# Shaping a minibinder against a GntR family regulator

The target is a DNA-binding GntR family transcriptional regulator from Streptosporangiaceae.

Target sequence: MIEWREDQPRWQQVAEVIRERIASGAYRPGSRVPSENDLMQEFGIARMTAHKVMKALRAEGSIYTVRGLGSFAGRPDDDQNTAE

Starting minibinder, 94 residues: SERVRRNVELAIKETNAPVSERILDKILRGAAETIADADDFTKSYRKEMEGEGKEVTLDDIVSQMALGVIGEINLPQSYAELLKVAFRKIMLSR

Predicted structure:
Amino acid sequence: MIEWREDQPRWQQVAEVIRERIASGAYRPGSRVPSENDLMQEFGIARMTAHKVMKALRAEGSIYTVRGLGSFAGRPDDDQNTAE
Amino acid sequence: SERVRRNVELAIKETNAPVSERILDKILRGAAETIADADDFTKSYRKEMEGEGKEVTLDDIVSQMALGVIGEINLPQSYAELLKVAFRKIMLSR
Repeated sequence: MIEWREDQPRWQQVAEVIRERIASGAYRPGSRVPSENDLMQEFGIARMTAHKVMKALRAEGSIYTVRGLGSFAGRPDDDQNTAE
Repeated sequence: SERVRRNVELAIKETNAPVSERILDKILRGAAETIADADDFTKSYRKEMEGEGKEVTLDDIVSQMALGVIGEINLPQSYAELLKVAFRKIMLSR
């Protein structure tokens, strides 16, 4: 369970957790990351909050979304970093 | 904006909610951020729900917006009615 800080919006705190999982290799480049529904269930947040998380992660290039398949860590046409 | 503030103030009167200046400031900032994302959120939410055969009403949208604000700024759940009334007024004025 995440311990919420009151001096930051909750969507920012969830986004940071996802960034940390990507950076640590828990989500390898090109692998699936949680959906909005998964975030709602894991973090107990509203759907609009989960939407903001995914929107921010996409905008910064931390994840990408493939229509019909889901969202994935990293960039869609990056090099061979999935081999790492 | 002036339109967001006016509709929040109307909602406060309508619901008779006890709102201090500090709470009002937090609500106005949260509402403005929520409204900025409203069109994108509405499109995404409607597409997902209707793809599952579920209809999305204005009440559904404003309920999600209210829950989002409550969670983001850690408001008591008792503010849900105020926020829903406010967001309904704002969304209908667009």

Every structure and outcome here is a computational prediction, judged at the binding interface, and none is a measurement.

## Helices 2 and 3 of the binder

What does F41L do, given that the binder's F41 on helix 2 rests against the target's R47, M48 and H51? Computed binding goes down sharply from the start, and no reliable complex is predicted. Leucine probably cannot cover all three residues as a broad aromatic ring does.

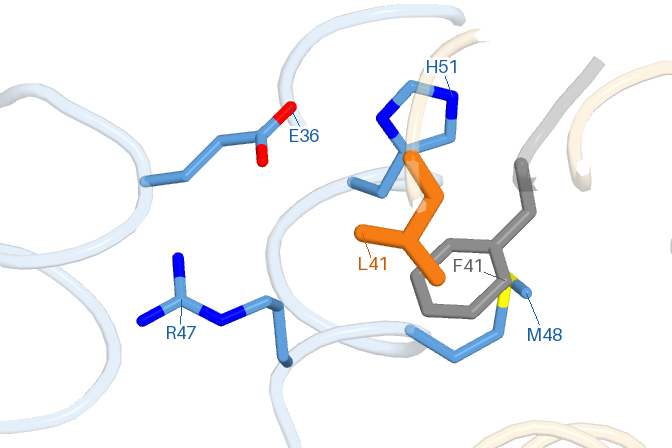
F41L beside target R47, M48 and H51, with the old side chain gray, the new one orange and the target's residues blue. Here and below, any dashes link polar atoms that lie close in one sampled model; a bond that most other predictions lack is treated as absent in the text.

On helix 3, E72 lies against the target's P9, R10 and W11, hydrogen bonding to T49 and the backbone of R10 and W11. What if E72D shortens it? The design ranks about level, so the start remains the running best. D72 keeps the backbone bonds and trades the T49 bond for a salt bridge to target K52. Contacts also come and go elsewhere, and the effects may cancel.

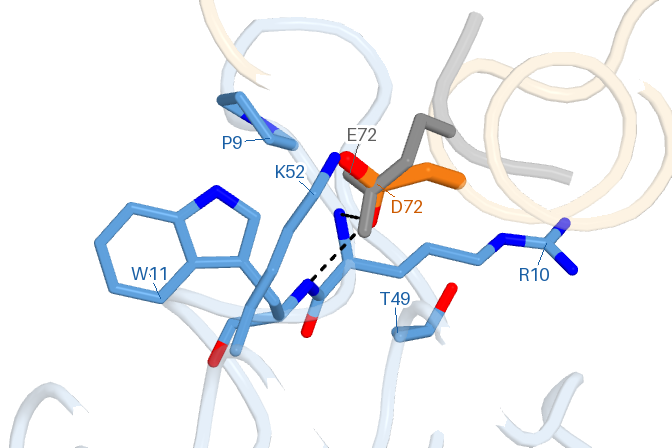
E72D among target P9, R10, W11, T49 and K52.

How do T34S, D37R and A38S fare together, where T34 leans on target M48, A38 grazes it and D37 forms a salt bridge with target K55? The design ranks far lower and has no dependable placement. Arginine may repel K55, though either serine could share the blame.

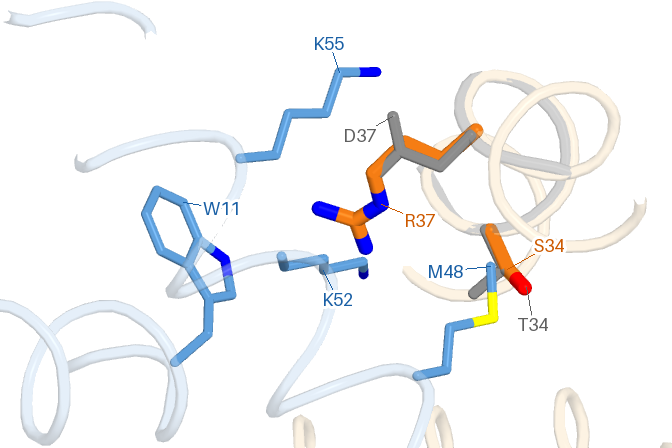
D37R and T34S, overlaid on the earlier pose, near target M48, K52 and K55.

What about D37N, L67M and E72K, which alter the partner of target K55, a leucine skimming target A46 and the acid holding the target's R10 and W11 backbone? The combination badly underperforms in silico, leaving its binding mode uncertain. Lysine cannot accept hydrogen bonds from backbone amides as a carboxylate can, which makes E72K a plausible but unproven cause.

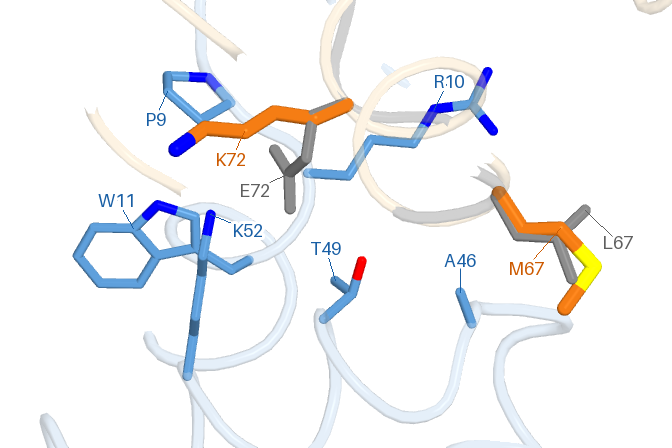
E72K and L67M, overlaid on the earlier pose, near target R10, W11, A46 and K52.

Can F41D put an acid in place of the ring that meets target R47, M48 and H51? The result is far inferior by the score, with no convincing docked arrangement. Any attraction to R47 apparently fails to repay the lost nonpolar surface.

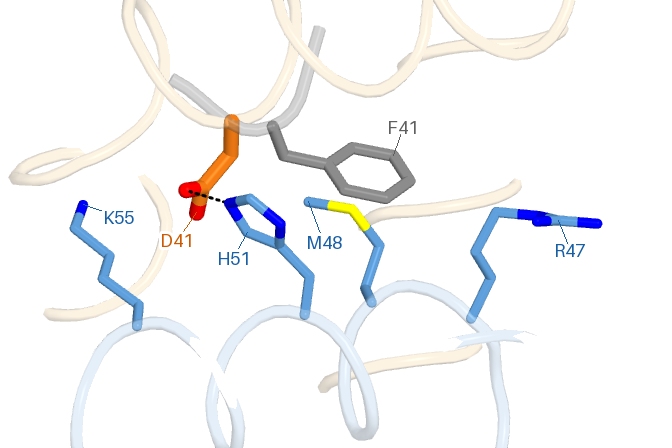
F41D beside target R47, M48, H51 and K55.

The binder's M65 also touches target M48, so what happens when M65W enlarges it? Computed binding goes down, and the binder's position becomes unclear. A rigid indole may fit poorly where a flexible methionine can adapt.

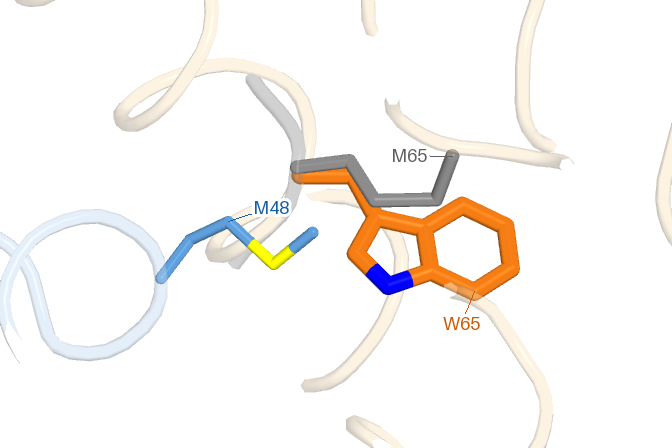
M65W next to target M48.

## Around the target's H51, K52 and K55

The binder's D40 hydrogen bonds to target H51 and pairs with K55. What if D40N joins F41L, at the ring against target M48, and E72D, at the acid beside target W11? This design ranks far lower than the start and yields no trustworthy complex. F41L could explain that, since it is very costly alone while E72D is neutral. The effect of D40N is not isolated.

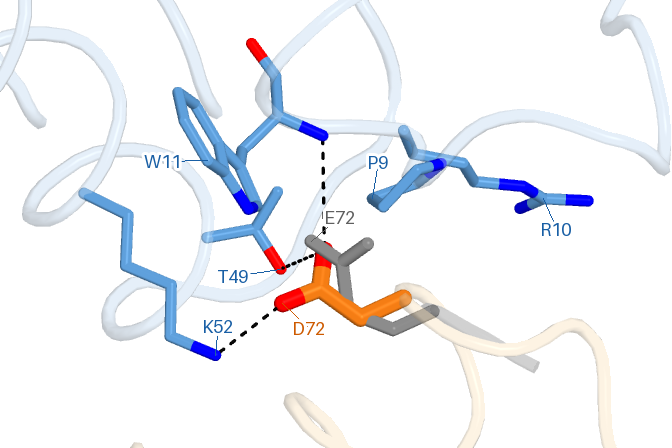
The E72D change of this design, with target P9, R10, W11, T49 and K52.

What comes of D37S and D40S, replacing both acids that pair with target K55, one of which also bonds to H51? Computed binding goes up, and this becomes the running best. S37 hydrogen bonds to K55 and S40 to H51. New hydrogen bonds link binder E33 to target W11, T34 to target K52, and the A36 backbone to K55, while binder E48 no longer crowds the like-charged target E36. Smaller side chains may let helix 2 seat better, outweighing the lost salt bridges.

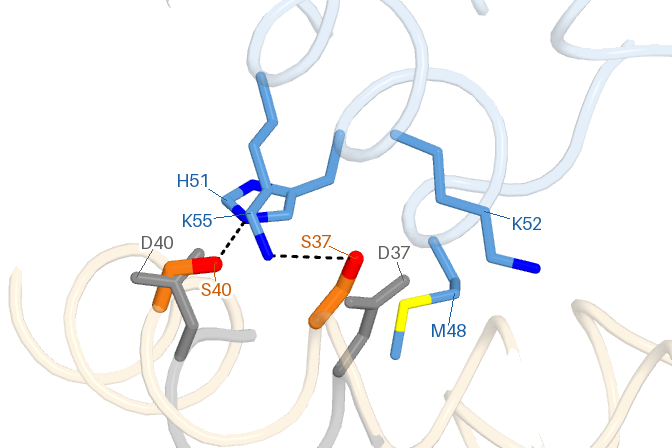
D37S and D40S facing target M48, H51, K52 and K55.

The binder's T34 now touches target M48 and bonds to K52. How does the longer side chain of T34Q compare? It is far inferior by the score, and the prediction settles on no clear fit. This spot probably suits compact threonine, which offers a methyl group and a hydroxyl close to the backbone.

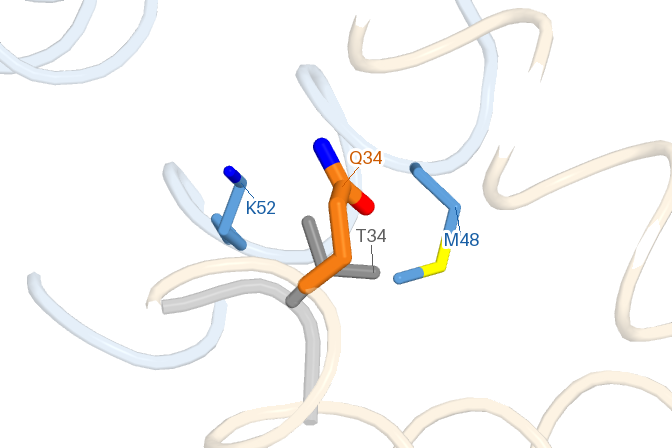
T34Q beside target M48 and K52.

## The surface near the target's W11

On helix 3, Q64 brushes target R47 and M48, G68 lies lightly against target A46, M48 and T49, and E72 bonds to target R10, W11 and T49. What follows from Q64M, G68Y and E72M? Computed binding goes down steeply, with no credible pose. Tyrosine may not fit glycine's space, and methionine cannot reproduce the acid's hydrogen bonds, but the causes cannot be separated.

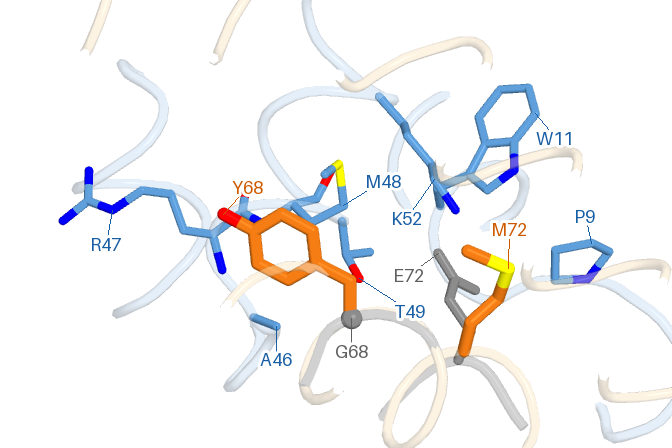
E72M and G68Y, overlaid on the earlier pose, near target W11, A46, M48 and T49.

What if E33R reverses the charge of the binder residue that hydrogen bonds to target W11? The design heavily underperforms in silico and cannot be placed with confidence. Arginine is unsuited to accepting that bond and may also repel the target's nearby K52.

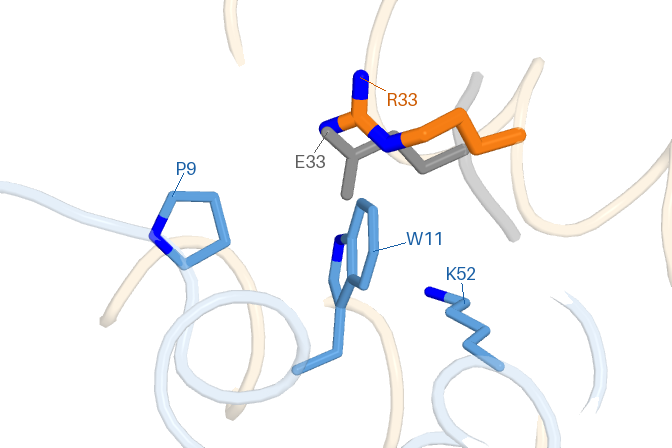
E33R near target P9, W11 and K52.

With both serines in place, how does E72D fare at the acid that bonds to target T49 and the R10 and W11 backbone? It ranks higher and becomes the running best. D72 retains the backbone bonds, gives up T49 and forms a salt bridge with target K52. Much the same trade is neutral in the starting design, so its value seems to depend on the surroundings, perhaps on how helix 2 sits.

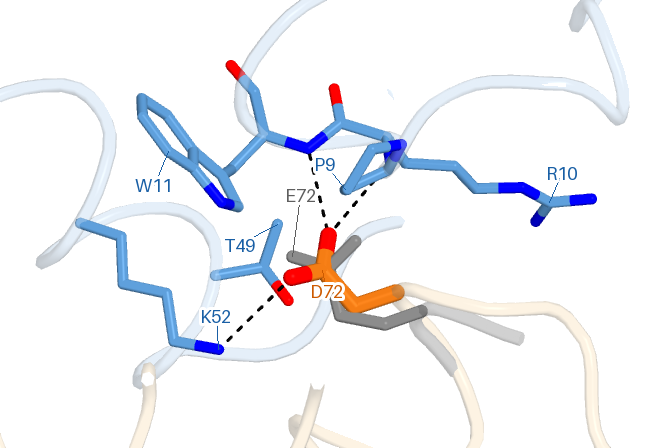
E72D with target P9, R10, W11, T49 and K52.

## Along helix 2

The binder's A36 bonds through its backbone to target K55, S37 now only skims target M48, H51, K52 and K55, and L67 grazes target A46. What do A36V, S37V and L67Q bring? Together they outperform the running best in silico, and all three carry forward. V37 nestles against H51 and K55, V36 has no lasting contact, Q67 stays marginal, and binder D72 gains contact with target T49. Nonpolar packing by V37 is a likely contributor, although no design tests it alone.

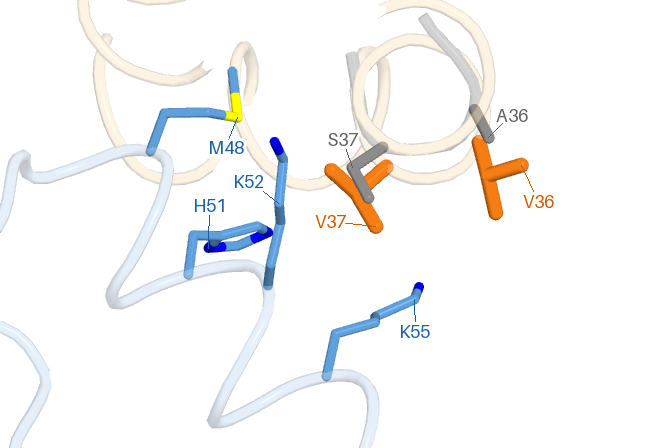
S37V and A36V opposite target M48, H51, K52 and K55.

Target R47 has the binder's Y45 against it and E48 as a salt-bridge partner, while E55, in a binder loop, makes no consistent contact. Where do Y45L, E48S and E55K leave the design? It ranks lower. L45 and S48 hardly reach R47, and the new lysine finds no stable partner. A looser hold on R47 is the likely cost.

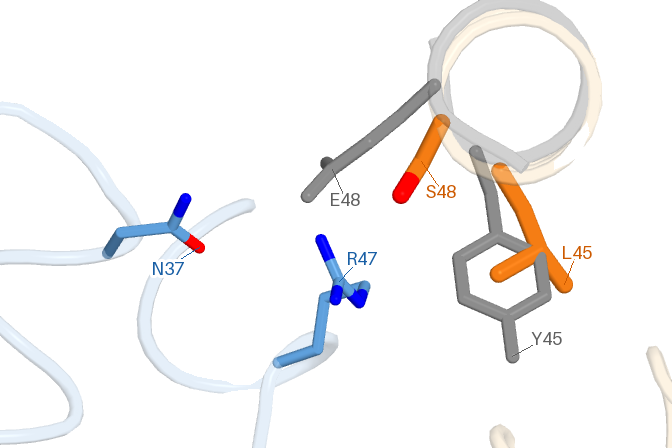
E48S and Y45L near target N37 and R47.

How does S40R play out at the serine that hydrogen bonds to target H51? Computed binding goes down by a wide margin. R40 touches H51 without that bond and approaches the target's R58, while binder F41 loses a backbone hydrogen bond with H51. Charge repulsion and the lost bonds probably both count.

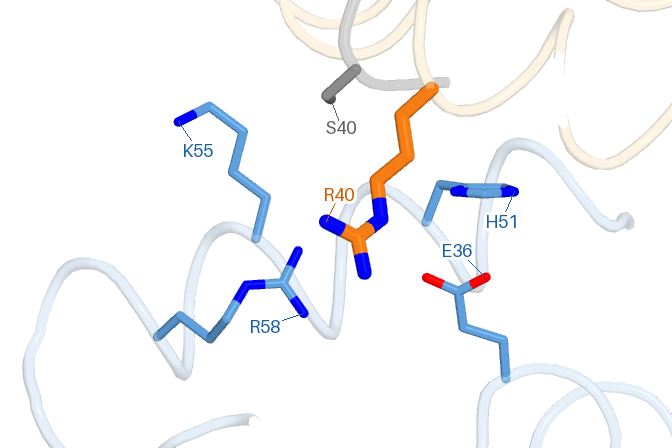
S40R among target H51, K55 and R58.

The binder's E33 both bonds to and rests on target W11. What does lysine do there, in E33K? The design is inferior by the score. K33 lies against target W11 and K52, but the hydrogen bond is gone, as is binder D72's packing with target T49. Together with E33R, this suggests the site prefers an acceptor to a positive charge.

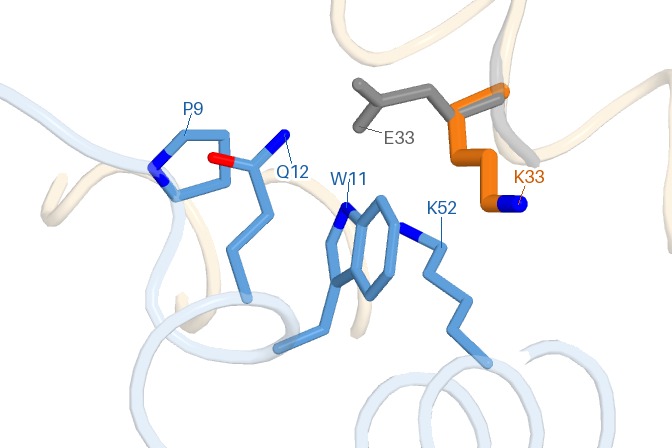
E33K beside target P9, W11, Q12 and K52.

Could F41R substitute for the residue that spans target R47, M48 and H51 and shares a backbone hydrogen bond with H51? It ranks far lower, with no well-defined complex. Repulsion from R47 may contribute, but leucine and aspartate also fare badly, so losing the ring is the simpler explanation.

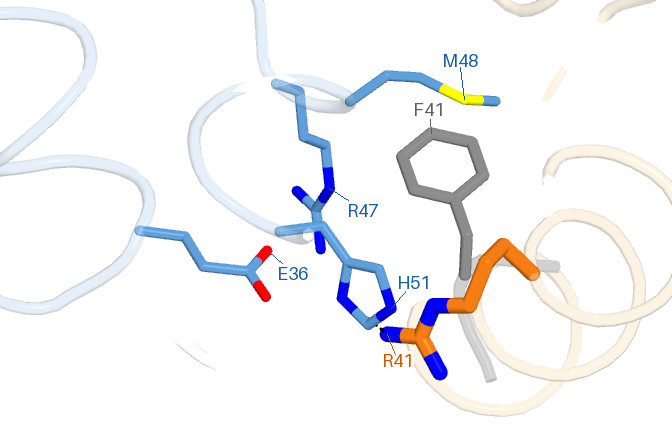
F41R with target E36, R47, M48 and H51.

## The target's P9 loop

What happens with I73Y, at a helix 3 residue that has no regular contact with the target? Computed binding goes up, and the change is kept. Y73 reaches the target's P9. Aromatic faces often pair well with proline rings, so tyrosine probably extends the interface beside D72.

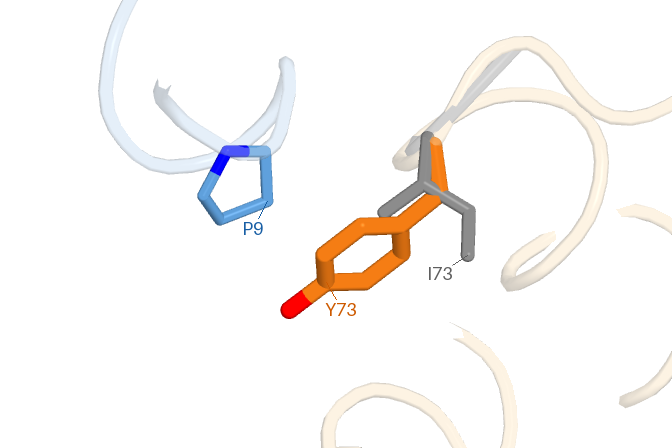
I73Y next to target P9.

## What the target wants

The best design overall carries A36V, D37V, D40S, L67Q, E72D and I73Y. It ranks far higher than the start, and its interface is predicted with confidence.

Final sequence: SERVRRNVELAIKETNAPVSERILDKILRGAAETIVVADSFTKSYRKEMEGEGKEVTLDDIVSQMAQGVIGDYNLPQSYAELLKVAFRKIMLSR

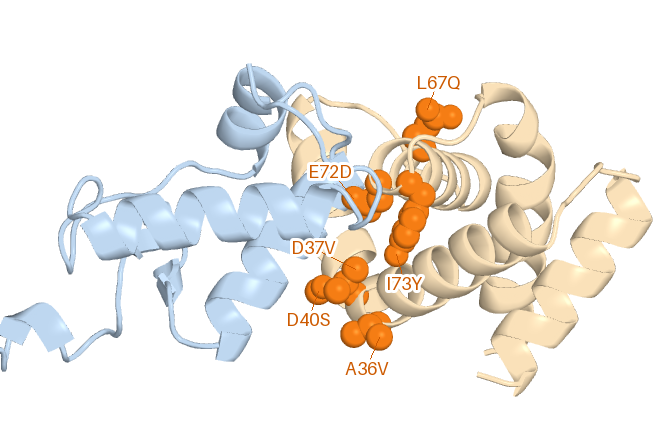
The whole final complex, with the target pale blue, the binder pale orange and side chains that differ from the start as orange spheres.

The predictions favor a phenylalanine at binder position 41, covering the target's R47, M48 and H51, with compact T34 and flexible M65 also meeting M48. They favor an acid at 72, preferably aspartate once helix 2 carries its smaller residues, to engage the target's K52 and the backbone around W11. Nearby, binder E33 supplies a hydrogen bond acceptor for W11, and Y73 a ring for target P9.

Facing the target's H51 and K55, small uncharged residues at 37 and 40 rank above the pair of acids, with valine and serine in the best design. The binder's Y45 and E48 appear worth keeping as partners for target R47.

The predictions disfavor removing the ring at 41, adding bulk at 34 or 65, and placing positive charge at 33 or 40 against this basic surface. Positive residues at 37 or 72 and a large one at 68 also look risky, though they appear only alongside other changes.